# Mutating a minibinder against a Pseudoxanthomonas DUF2188 protein

## The starting design

The starting design was a helical minibinder of 92 residues, modelled against a DUF2188 domain-containing protein from Pseudoxanthomonas. All structures, and all judgements of whether a mutation strengthened, weakened or preserved binding, came from computation rather than measurement.

Target sequence, possibly one domain of the protein: MQRVLFTVTAHERGWQLYEGEHGRFWFDDRAEALHTAAVIAANLHIQHGIRSAVIMDMAGREAVLVSRHG

Starting binder sequence: MARRRRRRLRRLLEEMTEEEQKEAKKQLRKALKYLKKLAKKKKGSSKKLKKKIKSFVSAADQFLNSPSSNFSISYLILLEMIPDLIKEIKKQ

Modelled complex:
Amino acid sequence: MQRVLFTVTAHERGWQLYEGEHGRFWFDDRAEALHTAAVIAANLHIQHGIRSAVIMDMAGREAVLVSRHG
Amino acid sequence: MARRRRRRLRRLLEEMTEEEQKEAKKQLRKALKYLKKLAKKKKGSSKKLKKKIKSFVSAADQFLNSPSSNFSISYLILLEMIPDLIKEIKKQ
Repeated sequence: MQRVLFTVTAHERGWQLYEGEHGRFWFDDRAEALHTAAVIAANLHIQHGIRSAVIMDMAGREAVLVSRHG
Repeated sequence: MARRRRRRLRRLLEEMTEEEQKEAKKQLRKALKYLKKLAKKKKGSSKKLKKKIKSFVSAADQFLNSPSSNFSISYLILLEMIPDLIKEIKKQ
């Protein structure tokens, strides 16, 4: 069973929130990007029973699991 | 089962007509305007709810201001959050 992954990735001027491989949202602030990802990921699980997770990608060198939903 | 639900959601999103997308964006714009007004009136909202509303508004504004008409799982979730957010704000 596959999770829908929401990835928050550092860029030169801010933070990109990805849904899978698609960049959906941009934020100046990491905390805002992570919170928005968590809200969407949690509601995807709550509303549709689809497993999801939030990943923080540190400049492509490492990925940190921030949360799992389901 | 979750794989089947995920594919169904993507299929629905890919099959939306231009008219359906336009109507959905119109509904999101109306809801966003209402939420901003309601949140402004309810200054006693919890810190947790205020943060949730801020995140919702930020994400919704970005989608609505995008020149792309691409709908996504993220956008569908934003639309589905609206009734619950309204209820939460009114309960405070």

Binder helix 4 lay along a target helix, against V39, I40, N43, L44 and H48, and also reached the strand residues E19 and F25. Helix 3 met the target's F25, W26, E32, H35 and T36, while helix 1 touched its V4 and the stretch from H48 to I50. Each step mutated the best design so far and was compared with it.

## Helix 3 and the target's strands

The first step, S55A/A59R, was predicted to bind far more weakly. Binder S55 had rested on target T36, and A59 on target F25, but the variant had no reliable pose. Arginine may have been too bulky beside the aromatic ring, although this step could not separate the two mutations.

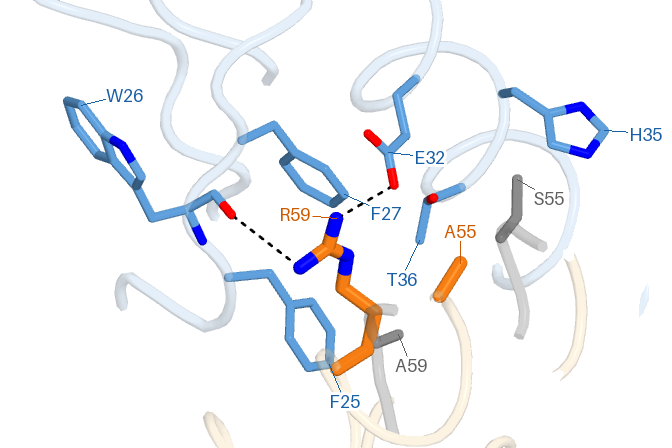
S55A/A59R near target F25, W26, E32 and T36, with old side chains in gray, new ones in orange and target residues in blue. Here and below, any dashes link polar atoms that lie close in one sampled model; the text goes by what most predictions agree on, which may be fewer bonds.

With Y75D, predicted binding became tighter, and the mutation was kept. The tyrosine in helix 4 had made no steady contact, whereas aspartate formed a salt bridge with target R24. Nearby, binder I73 gained packing on target E19, and S72 lost its packing on R24. The benefit probably came from pairing opposite charges.

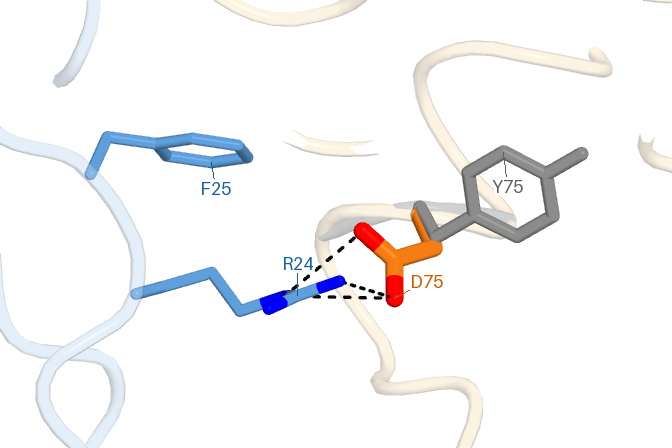
Y75D beside target R24 and F25.

## Helices 1 and 4

R6Q/M81L was predicted to bind more tightly and became the best design so far. In helix 1, Q6 kept the arginine's contact with target V4 and added I50. In helix 4, L81 covered target V39 and N43 as methionine had. Helix 3 also changed partners: its K54 gained a salt bridge to target E32, while K51 and S55 lost contacts with target H35 and T36. Neither mutation could be credited alone.

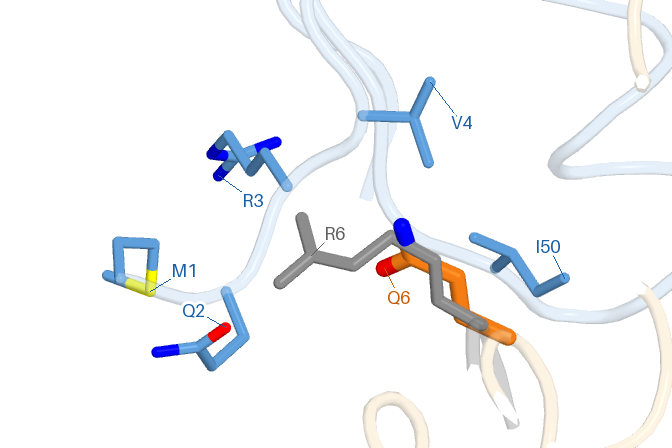
R6Q near target V4 and I50.

Predicted binding fell sharply with I77S. The isoleucine in helix 4 had packed against target I40, N43 and L44. Serine still touched I40 and L44, and hydrogen-bonded to N43 and the I40 backbone, while helix 1 lost contacts with target G49 and I50. The new bonds apparently could not replace nonpolar bulk on this largely hydrophobic patch.

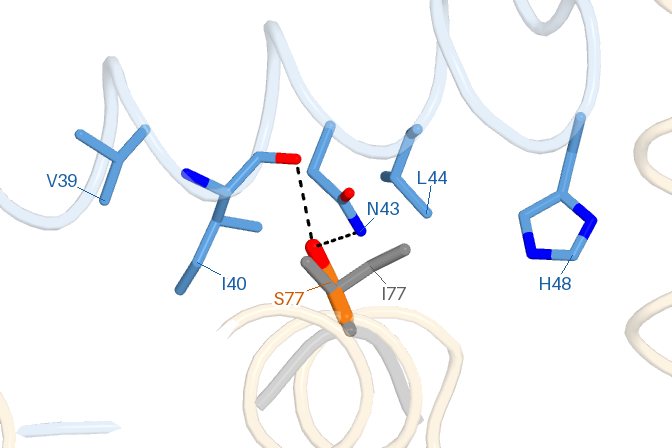
I77S facing target I40, N43 and L44.

R5L was likewise expected to bind much more weakly. Leucine preserved the packing of helix 1 on target I50 but lost the arginine's hydrogen bond to the backbone of target G49. A loop's exposed carbonyl suits a long hydrogen-bond donor, which leucine cannot supply.

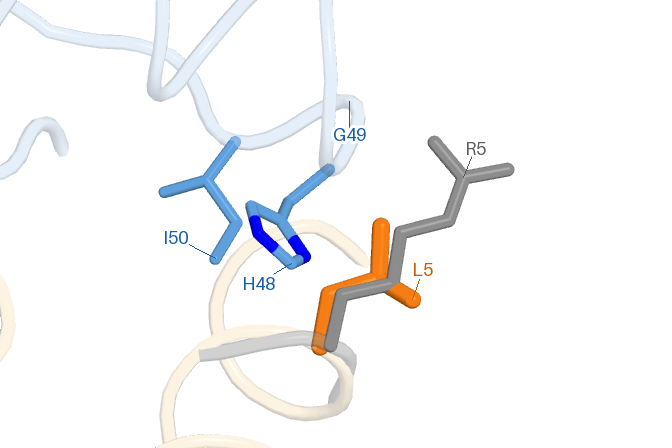
R5L beside target H48, G49 and I50.

The pair R5P/S74A gave weaker predicted binding. Proline also stayed on target I50 without the G49 bond. At the start of helix 4, A74 kept its backbone bond to target E19 and its packing on F25 and I40, but lacked the hydroxyl that had also bonded to E19. Binder L78 gained contact with I40. Either lost bond could have mattered.

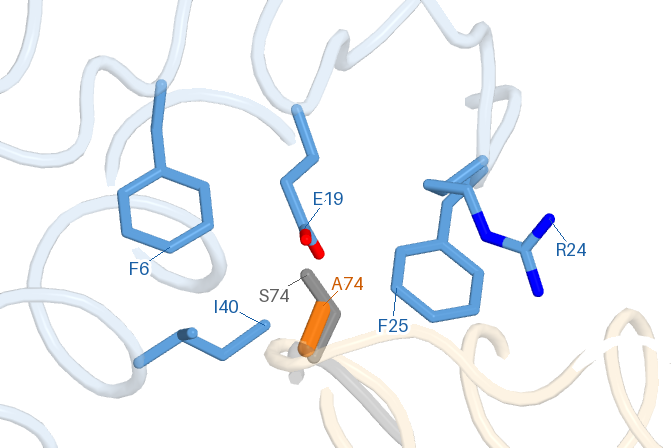
S74A among target E19, F25 and I40.

## Helix 3 at the target's aromatic residues

Q62F was predicted to bind far more weakly. Binder Q62 had lain against target F25 and W26 while hydrogen-bonding to the W26 backbone. Phenylalanine has no group that could make this bond, and the variant could not be placed with confidence.

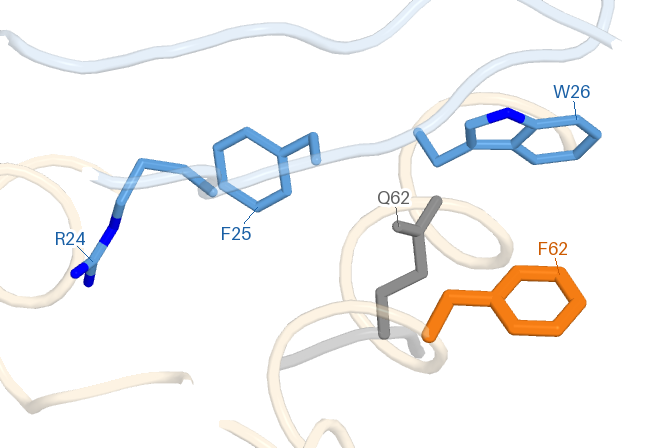
Q62F near target F25 and W26.

Q62L also caused a large drop in predicted binding and left the pose uncertain. Leucine is closer to glutamine in size, so bulk alone was an unlikely explanation. Together, the two steps suggested that the amide's bond to the target backbone was important, despite the aromatic surroundings.

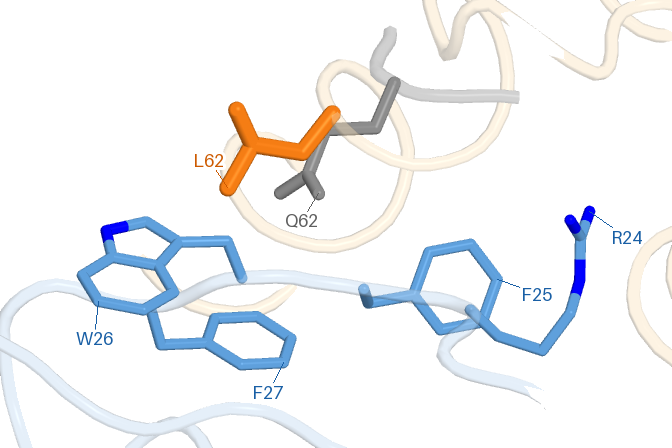
Q62L, laid onto the earlier design's pose, near target F25 and W26.

## Helix 1 at the target's loop

The R5A variant was predicted to bind more weakly. Alanine lost the bond to target G49 and only grazed H48 and I50, presumably being too short to reach the loop properly.

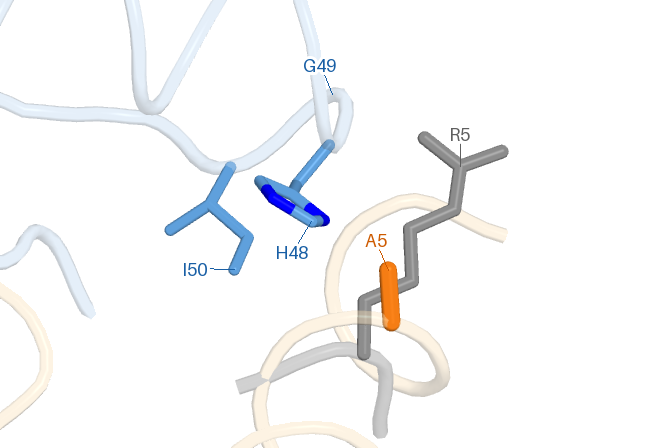
R5A near target H48, G49 and I50.

R5Q lowered predicted binding as well. Glutamine packed on target I50 but, although it can donate hydrogen bonds, made none to G49. Arginine's reach or charge may therefore have mattered more than polarity alone. The contacts did not explain why leucine had fared worse than alanine or glutamine.

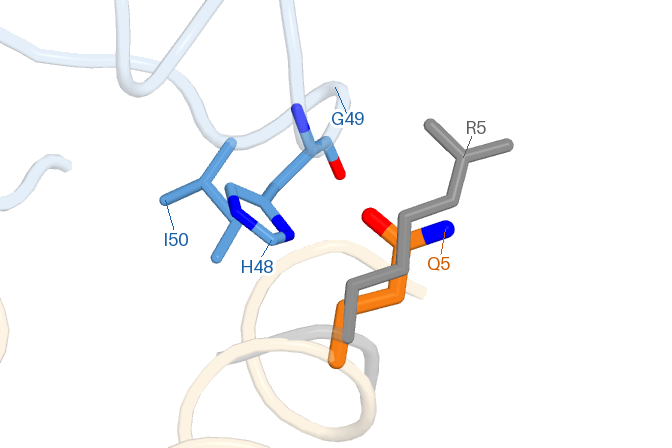
R5Q near target H48, G49 and I50.

## The two ends of helix 4

L12I/L81A was predicted to bind far more weakly. Position 12, in helix 1, had no steady target contact with either side chain, whereas shortening L81 removed its packing on target V39 and N43. That loss was the likelier cause, though an effect of I12 on the binder's own fold could not be excluded.

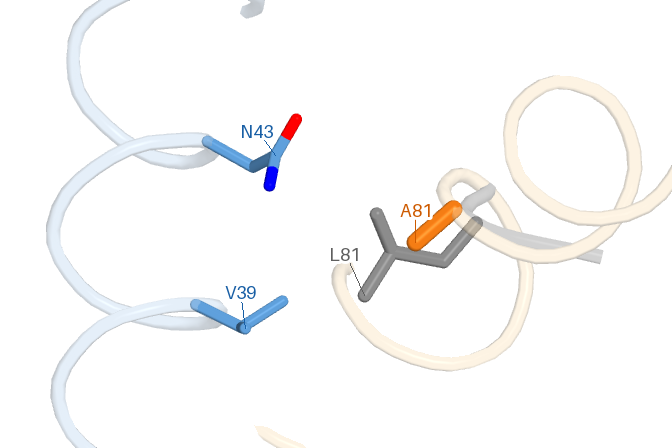
L81A opposite target V39 and N43.

I73L gave tighter predicted binding and was carried forward. Like isoleucine, leucine packed on target L44 and bonded through its backbone to target E19, while binder L9 lost contact with target I50. These contacts did not explain the gain, which may have reflected a better fit or leucine's greater preference for helices.

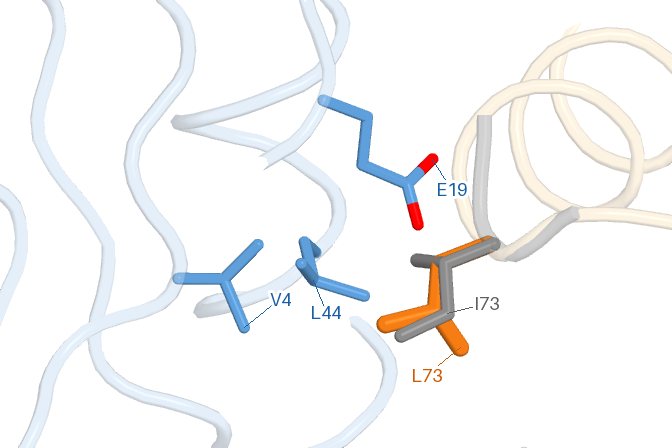
I73L among target V4, E19 and L44.

## Around the target's R24 and F25

A59R, this time alone, was predicted to bind much more weakly. Where alanine had simply touched target F25, arginine also reached F27, bonded to the W26 backbone and formed a salt bridge with E32. Binder S55 gained a bond to E32 too. However, binder S74 and L78 lost their packing on F25, and L81 lost target N43. The large side chain seemed to win its contacts by unseating helix 4.

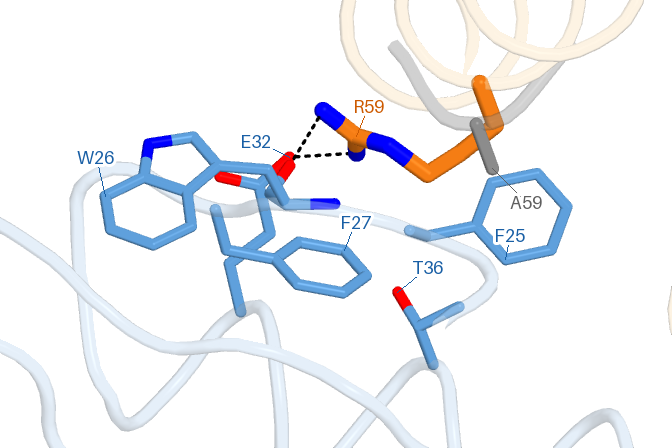
A59R among target F25, W26, F27 and E32.

For R5P/S69R, the prediction was weaker binding. By now, binder R5 only brushed the target's H48 to I50 stretch, and proline brushed H48 alone. In the binder's loop, S69 had lacked steady contacts; R69 packed on target R24 and bonded to its backbone, but brought like charges together. Binder L9 regained target I50, while Q6 lost V4, R10 lost a salt bridge to E19, and S72 lost a bond to R24. Charge repulsion and a proline-distorted helix were both plausible causes.

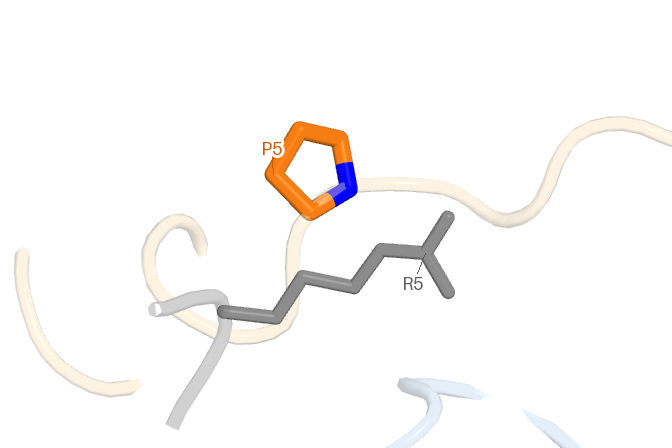
R5P, with the old binder laid onto the new pose and no target residue close enough to be drawn.

## The polar flanks of helix 4

E80Y brought a steep fall in predicted binding. Binder E80 had packed against target H48 and hydrogen-bonded to it, and with tyrosine no dependable pose emerged. A compact carboxylate probably suited the histidine better than a large, uncharged ring.

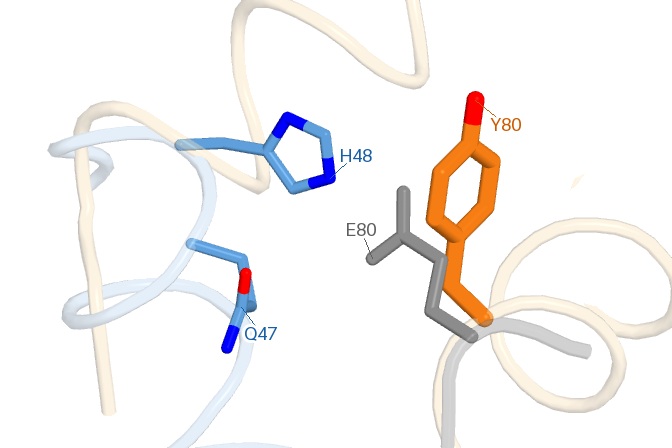
E80Y, laid onto the earlier design's pose, near target Q47 and H48.

S72G was predicted to bind more weakly. In the loop before helix 4, serine had hydrogen-bonded to target E19 and R24 and packed on R24, whereas glycine scarcely reached either. The missing hydroxyl, perhaps with added loop flexibility, could account for the decline.

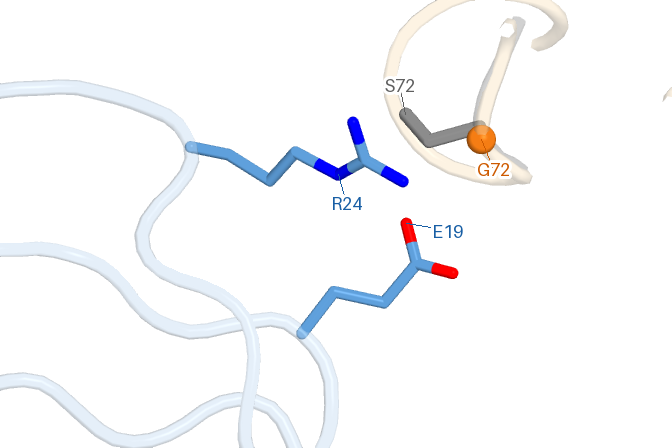
S72G near target E19 and R24.

## What the target asks of a binder

The best design overall carried R6Q/I73L/Y75D/M81L. It had a confidently modelled interface and was predicted to bind far more tightly than the starting design.

Final binder sequence: MARRRQRRLRRLLEEMTEEEQKEAKKQLRKALKYLKKLAKKKKGSSKKLKKKIKSFVSAADQFLNSPSSNFSLSDLILLELIPDLIKEIKKQ

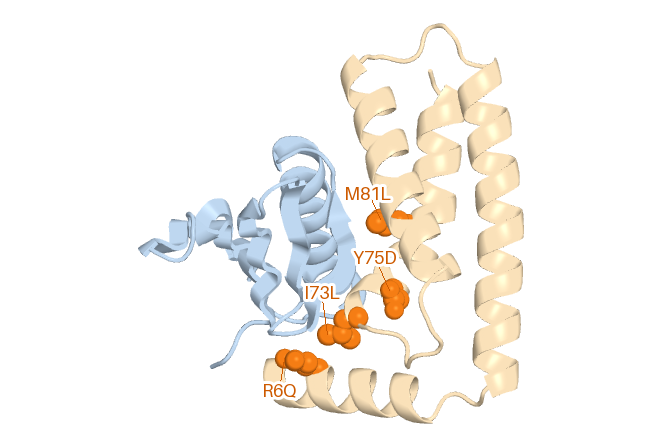
The final complex, with the target in pale blue, the binder in pale orange and side chains that differ from the start as orange spheres.

The predictions favored substantial aliphatic side chains in helix 4: binder L73 on target L44, I77 on I40, N43 and L44, and probably L81 on V39 and N43. Target F25 appeared to need a small neighbor at binder position 59, leaving room for S74 and L78 to pack on it.

Around this core, they favored matched polar partners: binder D75 for target R24, S72 and possibly S74 for E19, Q62 for the W26 backbone, and E80 for H48. Arginine remained the best residue tried at binder position 5, although its bond to target G49 did not persist, and Q6 was supported only together with L81.

The predictions argued against shrinking the hydrophobic residues of helix 4, crowding target F25, replacing the binder's hydrogen-bonding side chains with nonpolar or aromatic ones and, less certainly, placing positive charge beside target R24.